Reading a Nanobody's Interface with a Leucine-Rich Repeat Protein

An arginine stands out on the strands of our target, a positive charge among aromatic rings and leucines. The target is a leucine-rich repeat-containing protein from the NPAAA clade, possibly just one domain of it, and our binder is a nanobody.

Here is the target: MYHLIVQDCPQLELLSDGSLPSNLKLLYLRNCSKLLASMKCALAAATSLFSLYIGEVDMESFPDEGLLPHSLNSLSITWCPNLKKLNHFGLCHLSCLTRLYLSSCPLLECLPEEGLPKSISTLQIWGNCPLLKHRFRKPNGEDWEKIHDIQCIIIDSDIIT

And here is the starting binder: QVQLVESGGGLVQPGGSLRLSCAASGSIDILSDLGWYRQAPGKQRELVAHINAFFIPPYADSVKGRFTISRDNAKNTVYLQMNSLKPEDTAVYYCNEESPSSTPTPSGRRRRDYSWGQGTQVTVSS

In silico complex, binder last:
Amino acid sequence: MYHLIVQDCPQLELLSDGSLPSNLKLLYLRNCSKLLASMKCALAAATSLFSLYIGEVDMESFPDEGLLPHSLNSLSITWCPNLKKLNHFGLCHLSCLTRLYLSSCPLLECLPEEGLPKSISTLQIWGNCPLLKHRFRKPNGEDWEKIHDIQCIIIDSDIIT
Amino acid sequence: QVQLVESGGGLVQPGGSLRLSCAASGSIDILSDLGWYRQAPGKQRELVAHINAFFIPPYADSVKGRFTISRDNAKNTVYLQMNSLKPEDTAVYYCNEESPSSTPTPSGRRRRDYSWGQGTQVTVSS
Repeated sequence: MYHLIVQDCPQLELLSDGSLPSNLKLLYLRNCSKLLASMKCALAAATSLFSLYIGEVDMESFPDEGLLPHSLNSLSITWCPNLKKLNHFGLCHLSCLTRLYLSSCPLLECLPEEGLPKSISTLQIWGNCPLLKHRFRKPNGEDWEKIHDIQCIIIDSDIIT
Repeated sequence: QVQLVESGGGLVQPGGSLRLSCAASGSIDILSDLGWYRQAPGKQRELVAHINAFFIPPYADSVKGRFTISRDNAKNTVYLQMNSLKPEDTAVYYCNEESPSSTPTPSGRRRRDYSWGQGTQVTVSS
């Protein structure tokens, strides 16, 4: 079982061999914006990747179409201060994605208009996400209809059924 | 499917400490999410802390700075160190393991499997 953790490497642009291990299961990237920006081909080819954590990245939308491998089951995005939108076209084909974790993304405005992939069964939102949390208020929140049938919704400590 | 057994609860004075343990009867997948939840009388169960293989997401605000979750994969055990305990921390504490499942829901959504322990009582009282 393989895992890779890269954190606090803001100037790092490439991994040493230019690719990810073929059996990589977990990738954790924190404060590595240049590396993430360079990884589109390597990440898309990571066909064993199960869990992706991305933190402290300077981006306004995520993920780009074709960035994430189809094997991905869990996506965690945290402390991305400029993230405003989740890109439907980067998510819609992730048929294995069951868990989405969003934390401390203060400018994240809403979920995609088209909703989340049908495969998602756990949605967790934590910390400073005021714009997104407002949209999930029952029953009149603008995004409540996009999530109400998800098996497990957790907002901060509150388990929403 | 693993069985989870919590231990380490008890009666403690305000300001005291307890360490909860959650032992699994089999291997816990390194890709699984593990968590501690609690339920006070008459209240809904709430998430206290969770952990995966390599990082700890934020704690609940009510316990931040006082509680620490940790994981020992070799022992198939997760811990909750609880310091500076307050009467409002009184609850039954549950361990949970969450992993993906191949079985879809009737609506076509994928499931995640949840395994729960029996709970351990923590009482903070003077």

Every structure and binding outcome here is a computer prediction, with nothing measured. Numbering runs sequentially along each chain, rather than by an antibody scheme. Mutations are always in the binder, and each step starts from the best design so far.

Step 1. Assuming the binder acquires Ile30→Glu and Tyr114→Phe, the complex is predicted to be more stable. In CDR3, Phe114 gives up the hydrogen bond to target Thr122 but still lies against target Gln151 and Cys152, so the hydroxyl seems dispensable. In CDR1, Glu30 newly grazes target His3. We cannot divide the credit, and both mutations go forward.

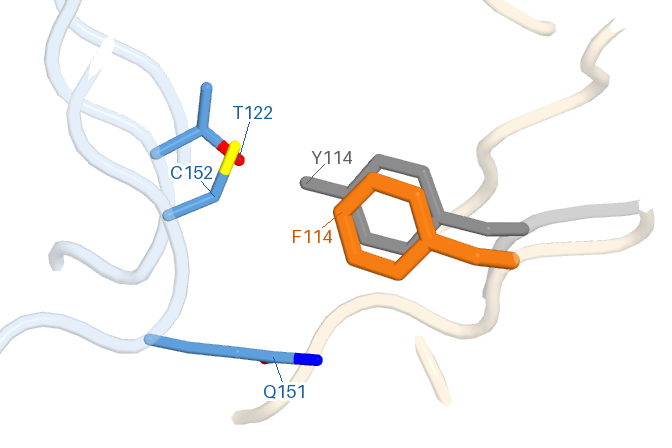
Tyr114→Phe beside target Thr122, Gln151 and Cys152, with the old side chain gray, the new one orange and target residues blue. Dashes in these pictures mark polar contacts in a single prediction; only those that persist from model to model count as bonds in the text.

Step 2. What the Asp33→Leu, Phe54→Met and Tyr59→Trp variant does to predicted binding, relative to the best design so far, is reduce it sharply. No reliable placement emerges. Previously, CDR1's Asp33 paired with target Arg99, a salt bridge leucine cannot make, and CDR2's Phe54 rested on target His3 and Leu26. We drop the variant.

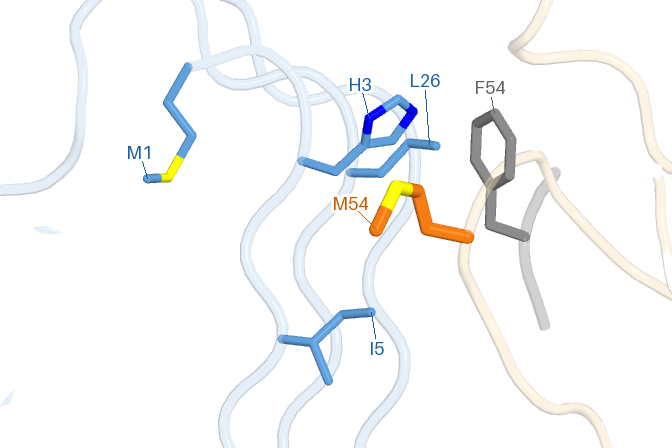
Phe54→Met near target Met1, His3, Ile5 and Leu26.

Step 3. Upon Leu31→Pro, Arg110→Thr and Phe114→Leu, the complex is predicted to form less readily. The binder shifts. Pro31 still meets target Phe50, while Thr110 trades target Thr98 for hydrogen bonds to the backbone of Lys118 and Ser119. Leu114 loses target Cys152, perhaps for want of a ring's breadth. None is kept.

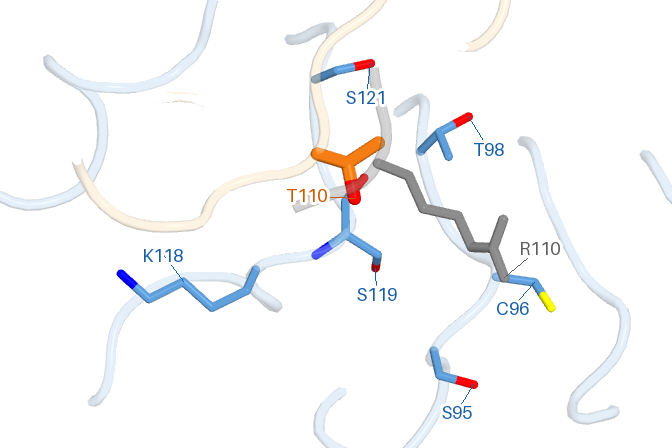
Arg110→Thr near target Thr98, Lys118 and Ser119.

Step 4. Given Phe55→Gly and Arg112→Thr, we expect a complex about as stable as before. Gly55 abandons target Tyr28 and Tyr53. Thr112 swaps hydrogen bonds with target Asn73 and Thr98 for ones with Ser121 and Thr122, and removes a positive charge near target Arg99. Gains and losses may cancel, and we stay put.

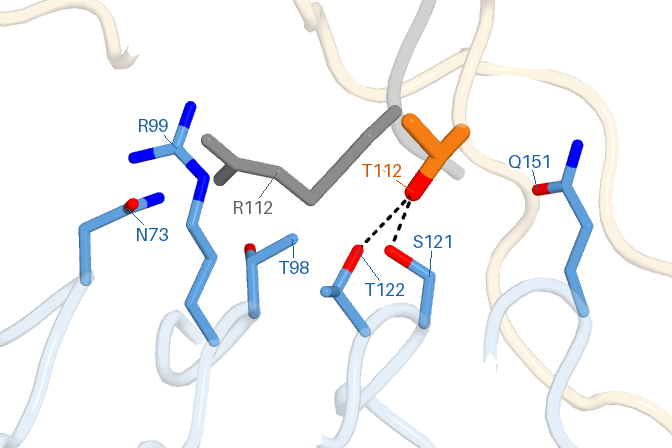
Arg112→Thr among target Asn73, Thr98, Arg99, Ser121 and Thr122.

Step 5. What Ala53→Pro does to predicted binding is improve it greatly. Alanine only brushed target Leu26, whereas proline settles against it. Next door in CDR2, Phe54 gains target Ser51 and Tyr53, while the binder's Phe55 leaves target Tyr28 and Tyr53. Proline restricts the backbone, so it plausibly holds this loop in a shape that fits. We carry it forward.

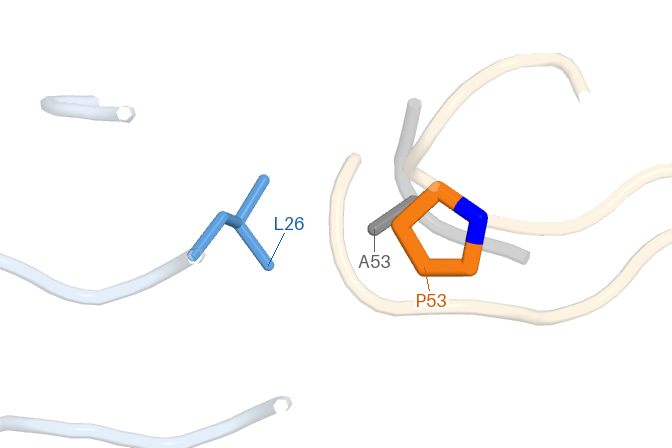
Ala53→Pro beside target Leu26.

Step 6. Upon Ile56→Leu, Pro58→Tyr and Phe114→Leu, the modelled complex forms far less readily. Leu56 keeps target Tyr28 and Tyr53, and Tyr58 keeps target Trp126 while adding a hydrogen bond to the backbone of Asp156. But Leu114 retreats from target Cys152, and the binder's His50 loses its hydrogen bond to target Arg99. Those losses may outweigh the new bond, and we keep nothing.

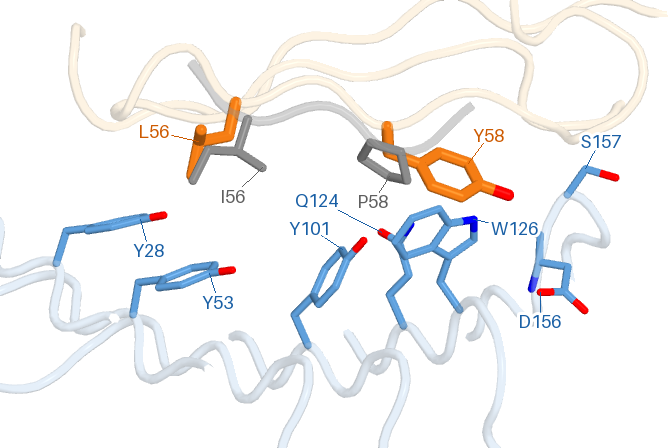
Pro58→Tyr and Ile56→Leu near target Tyr28, Tyr53, Trp126 and Asp156.

Step 7. Assuming the binder acquires Ser102→Thr, the complex is predicted to be about as stable as before. Neither side chain has a lasting target contact at this CDR3 position, so the extra methyl apparently has little to offer. Serine stays.

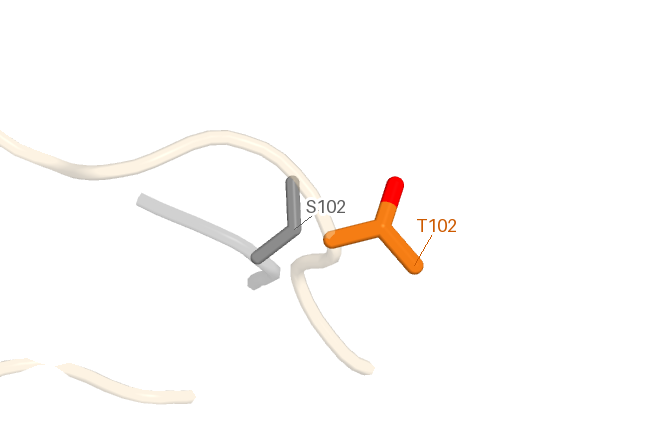
Ser102→Thr, with no target residue close enough to draw.

Step 8. What the Pro53→Gly, Ser101→Val and Pro104→Val variant does to computed binding is reduce it. Gly53 lets go of target Leu26, and the binder's Phe54 loses target Leu27 and Ser51. The CDR3 positions make no persistent contact before or after, so a looser CDR2 is the likelier explanation. We discard all three.

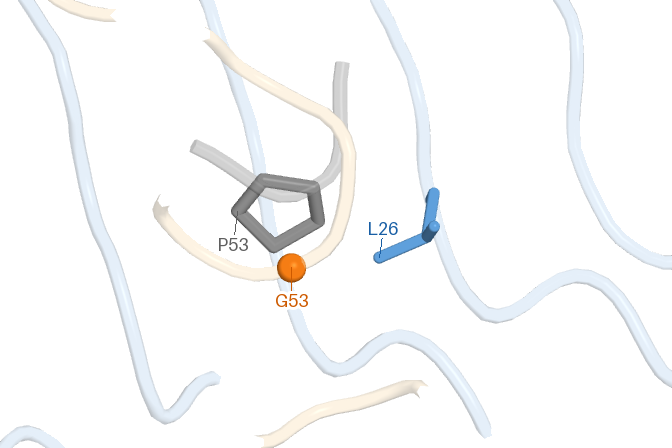
Pro53→Gly beside target Leu26.

Step 9. Upon Leu31→Gly, Ile56→Thr and Arg112→Thr, the complex is predicted to form much less readily. Gly31 makes a backbone hydrogen bond to target Arg99 but surrenders Met1, Leu26 and Phe50. Thr56 leaves target Tyr28 and Tyr53. Since Thr112 was tolerated in step 4, the lost hydrophobic packing is the stronger suspect. We set this aside.

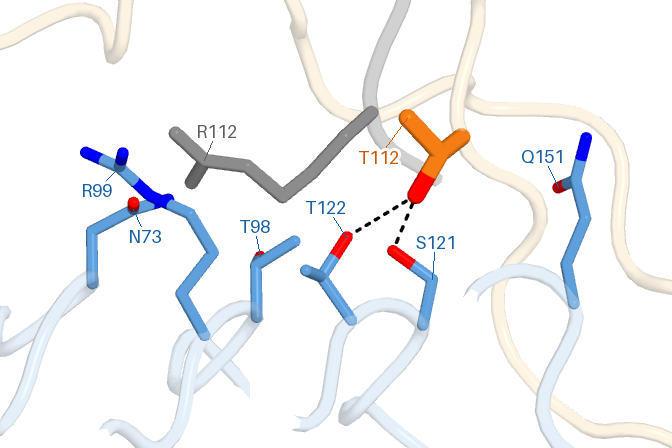
Arg112→Thr near target Thr98, Arg99, Ser121 and Gln151.

Step 10. Should the binder acquire Asp33→Asn and Tyr59→Gln, we expect a much less stable complex. Asn33 still touches target Arg99, but without a charge it forms no salt bridge. Gln59 skims target Trp126, as tyrosine did. This points toward the charge, although position 59 also changed in step 2, so Asp33 is never tested alone. Neither mutation stays.

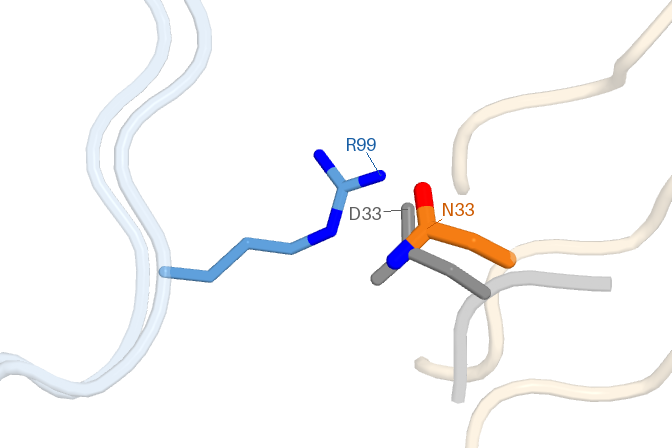
Asp33→Asn beside target Arg99.

Step 11. What the Glu30→Ile and Pro53→Gly variant does to predicted binding is cut it substantially. Position 30 exchanges packing against target Met1 for a glancing contact with Tyr2. Gly53 hardly reaches target Leu26, and the binder's Phe54 loses target Leu27 and Tyr28, again suggesting a loosened loop. We keep neither.

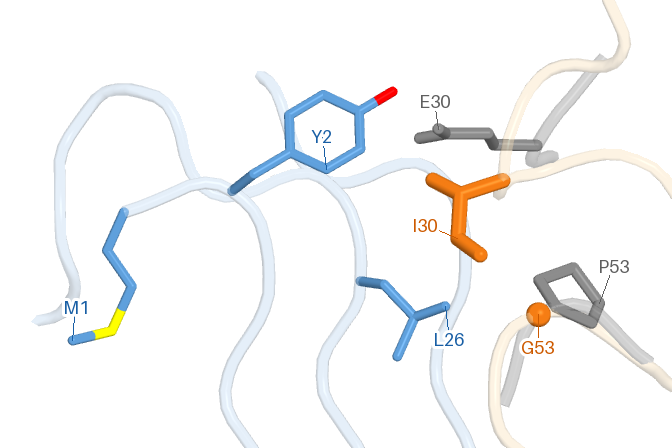
Glu30→Ile and Pro53→Gly near target Met1, Tyr2 and Leu26.

Step 12. Upon Pro53→Arg and Arg109→Ser, the complex is expected to form far less readily. The prediction finds no convincing arrangement. A long, charged arginine probably suits target Leu26 poorly, and serine may be too short to replace Arg109's packing and hydrogen bond at target Lys118. Both are dropped.

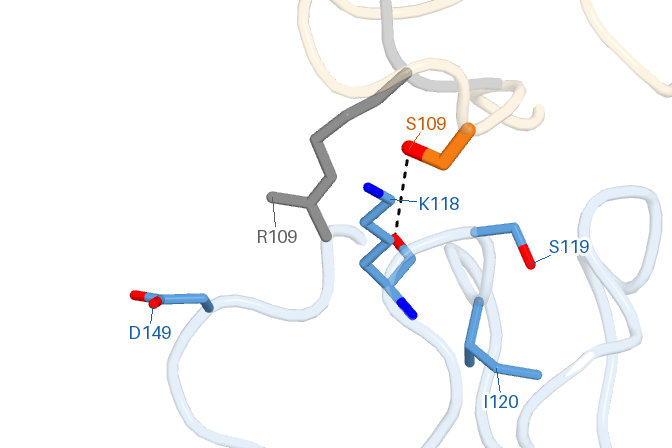
Arg109→Ser near target Lys118, Ser119, Ile120 and Asp149.

Step 13. Assuming the binder acquires Arg110→Leu, predicted stability is about unchanged. Leucine keeps target Cys96 and loses Thr98. This CDR3 arginine has no salt bridge to lose, which may explain the tolerance. We retain arginine.

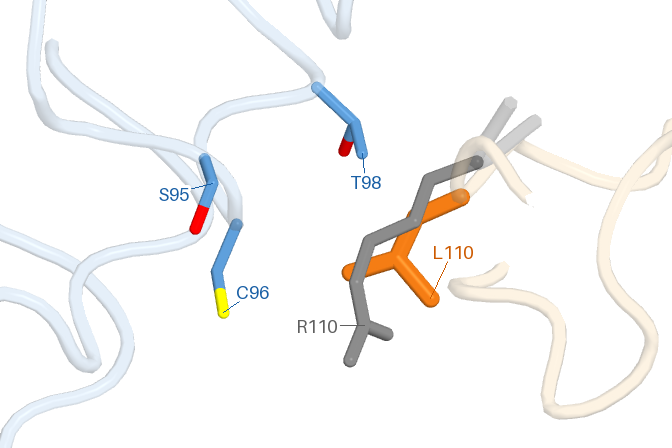
Arg110→Leu near target Ser95, Cys96 and Thr98.

Step 14. What the Leu34→Phe, Ser101→Thr and Ser102→Thr variant does to predicted binding is improve it. Thr102 now rests against target Thr98, while positions 34 and 101 still make no regular contact. Yet Thr102 alone did essentially nothing in step 7, so the others may help indirectly, in ways the contacts don't reveal. All three go forward.

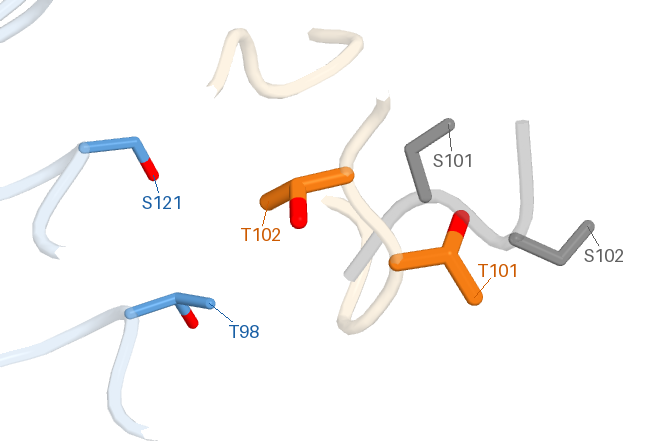
Ser102→Thr and Ser101→Thr near target Thr98 and Ser121, with the old binder laid onto the new pose.

Step 15. Upon Leu31→Tyr, Pro100→Leu and Arg112→Leu, the complex is predicted to form far less readily. No trustworthy pose appears. Larger side chains at 31 and 100 may crowd target Phe50, which their predecessors covered. Unlike arginine or threonine, Leu112 offers no side-chain hydrogen bonds to target Ser121 and Thr122. We keep none.

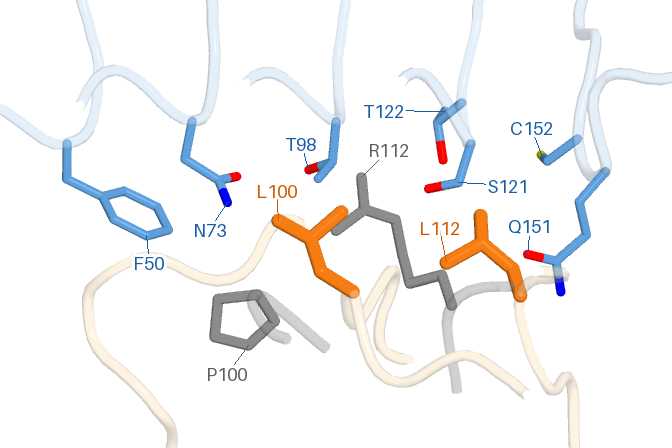
Arg112→Leu and Pro100→Leu near target Phe50, Thr98, Ser121 and Thr122, with the variant laid onto the earlier design's pose.

Step 16. With Glu30→Phe and Pro53→Ser, we expect a much less stable complex. Position 30 moves its faint contact from target Met1 to Leu26. Ser53 scarcely meets that leucine, plausibly lacking both proline's nonpolar surface and its stiffness. We leave both behind.

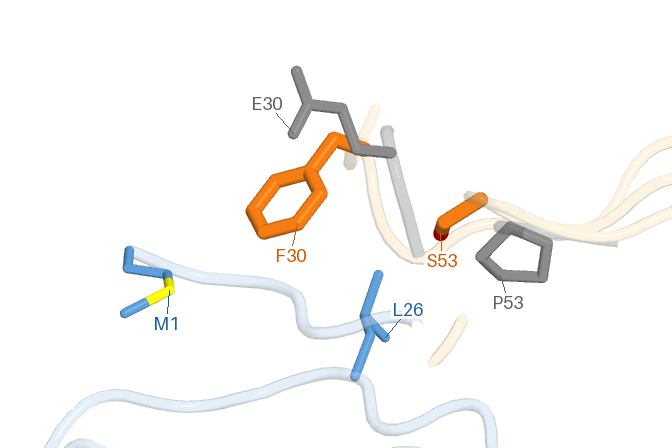
Glu30→Phe and Pro53→Ser near target Met1 and Leu26.

Step 17. What the Glu30→Ile, Pro53→Ala and Thr101→Ser variant does to modelled binding is reduce it greatly. Ile30 leans on target Tyr2, Ser101 stays clear of the target, and Ala53 still lies against target Leu26. These contacts hardly explain the drop, though it fits a role for proline's rigidity. These reversions are not kept.

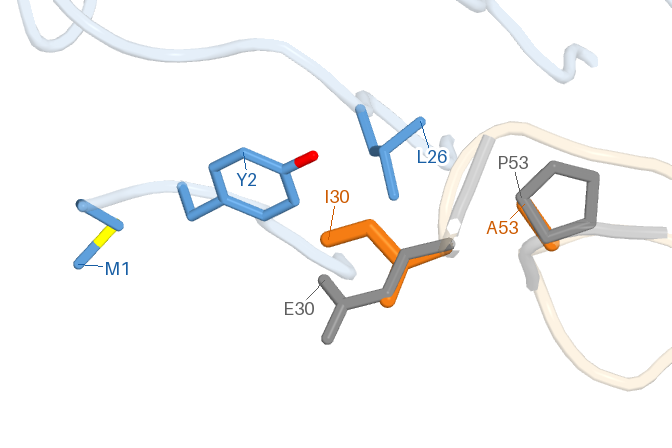
Pro53→Ala and Glu30→Ile near target Met1, Tyr2 and Leu26.

Step 18. Upon Ile56→Thr, Tyr59→Asn and Arg109→Trp, the complex is predicted to form much less readily. Thr56 again leaves target Tyr28 and Tyr53, while Asn59 still grazes target Trp126. Trp109 preserves packing but forfeits the salt bridge to target Asp149 and hydrogen bonds to the backbone of Pro117 and Lys146. Bulk seems a poor substitute for that polar chemistry, though we cannot separate the effects. We keep none.

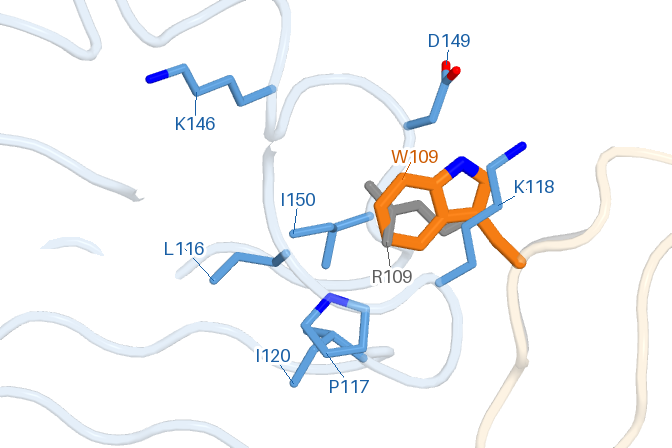
Arg109→Trp among target Pro117, Lys118, Lys146 and Asp149.

Our best design overall comes from step 14 and carries Ile30→Glu, Leu34→Phe, Ala53→Pro, Ser101→Thr, Ser102→Thr and Tyr114→Phe. It is predicted to bind far better than the start, with a confidently modelled interface.

Here is its sequence: QVQLVESGGGLVQPGGSLRLSCAASGSIDELSDFGWYRQAPGKQRELVAHINPFFIPPYADSVKGRFTISRDNAKNTVYLQMNSLKPEDTAVYYCNEESPTTTPTPSGRRRRDFSWGQGTQVTVSS

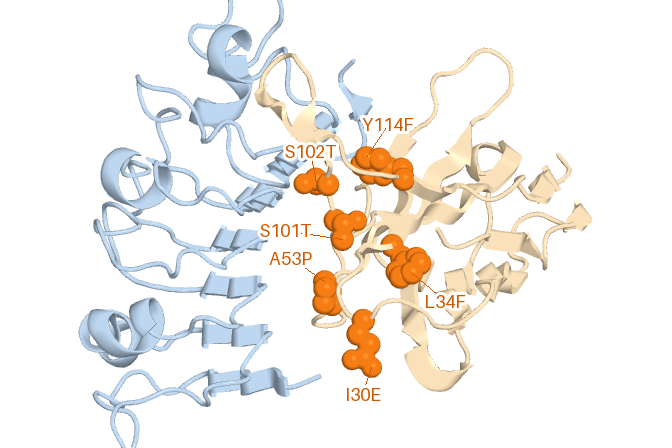
The whole final complex, with the target pale blue, the binder pale orange and side chains that differ from the start as orange spheres.

So what does this target want? Most clearly, the predictions favor proline at binder position 53, against target Leu26, the only gain traced to a single mutation. Around it they favor hydrophobic side chains: Phe54 and Ile56 on target Tyr28 and Tyr53, Pro58 on target Tyr101 and Trp126, and Leu31 and Pro100 on target Phe50. A ring at 114 appears to suit target Cys152.

They also favor complementary charges, with the binder's Asp33 and Glu98 at target Arg99, and its Arg109 at target Asp149. Position 112 seems to want a hydrogen-bonding side chain, while 110 tolerates leucine.

Mostly on the evidence of combined mutations, the predictions argue against replacing Pro53, shrinking the side chains at 31 and 56, or neutralizing Asp33 and Arg109.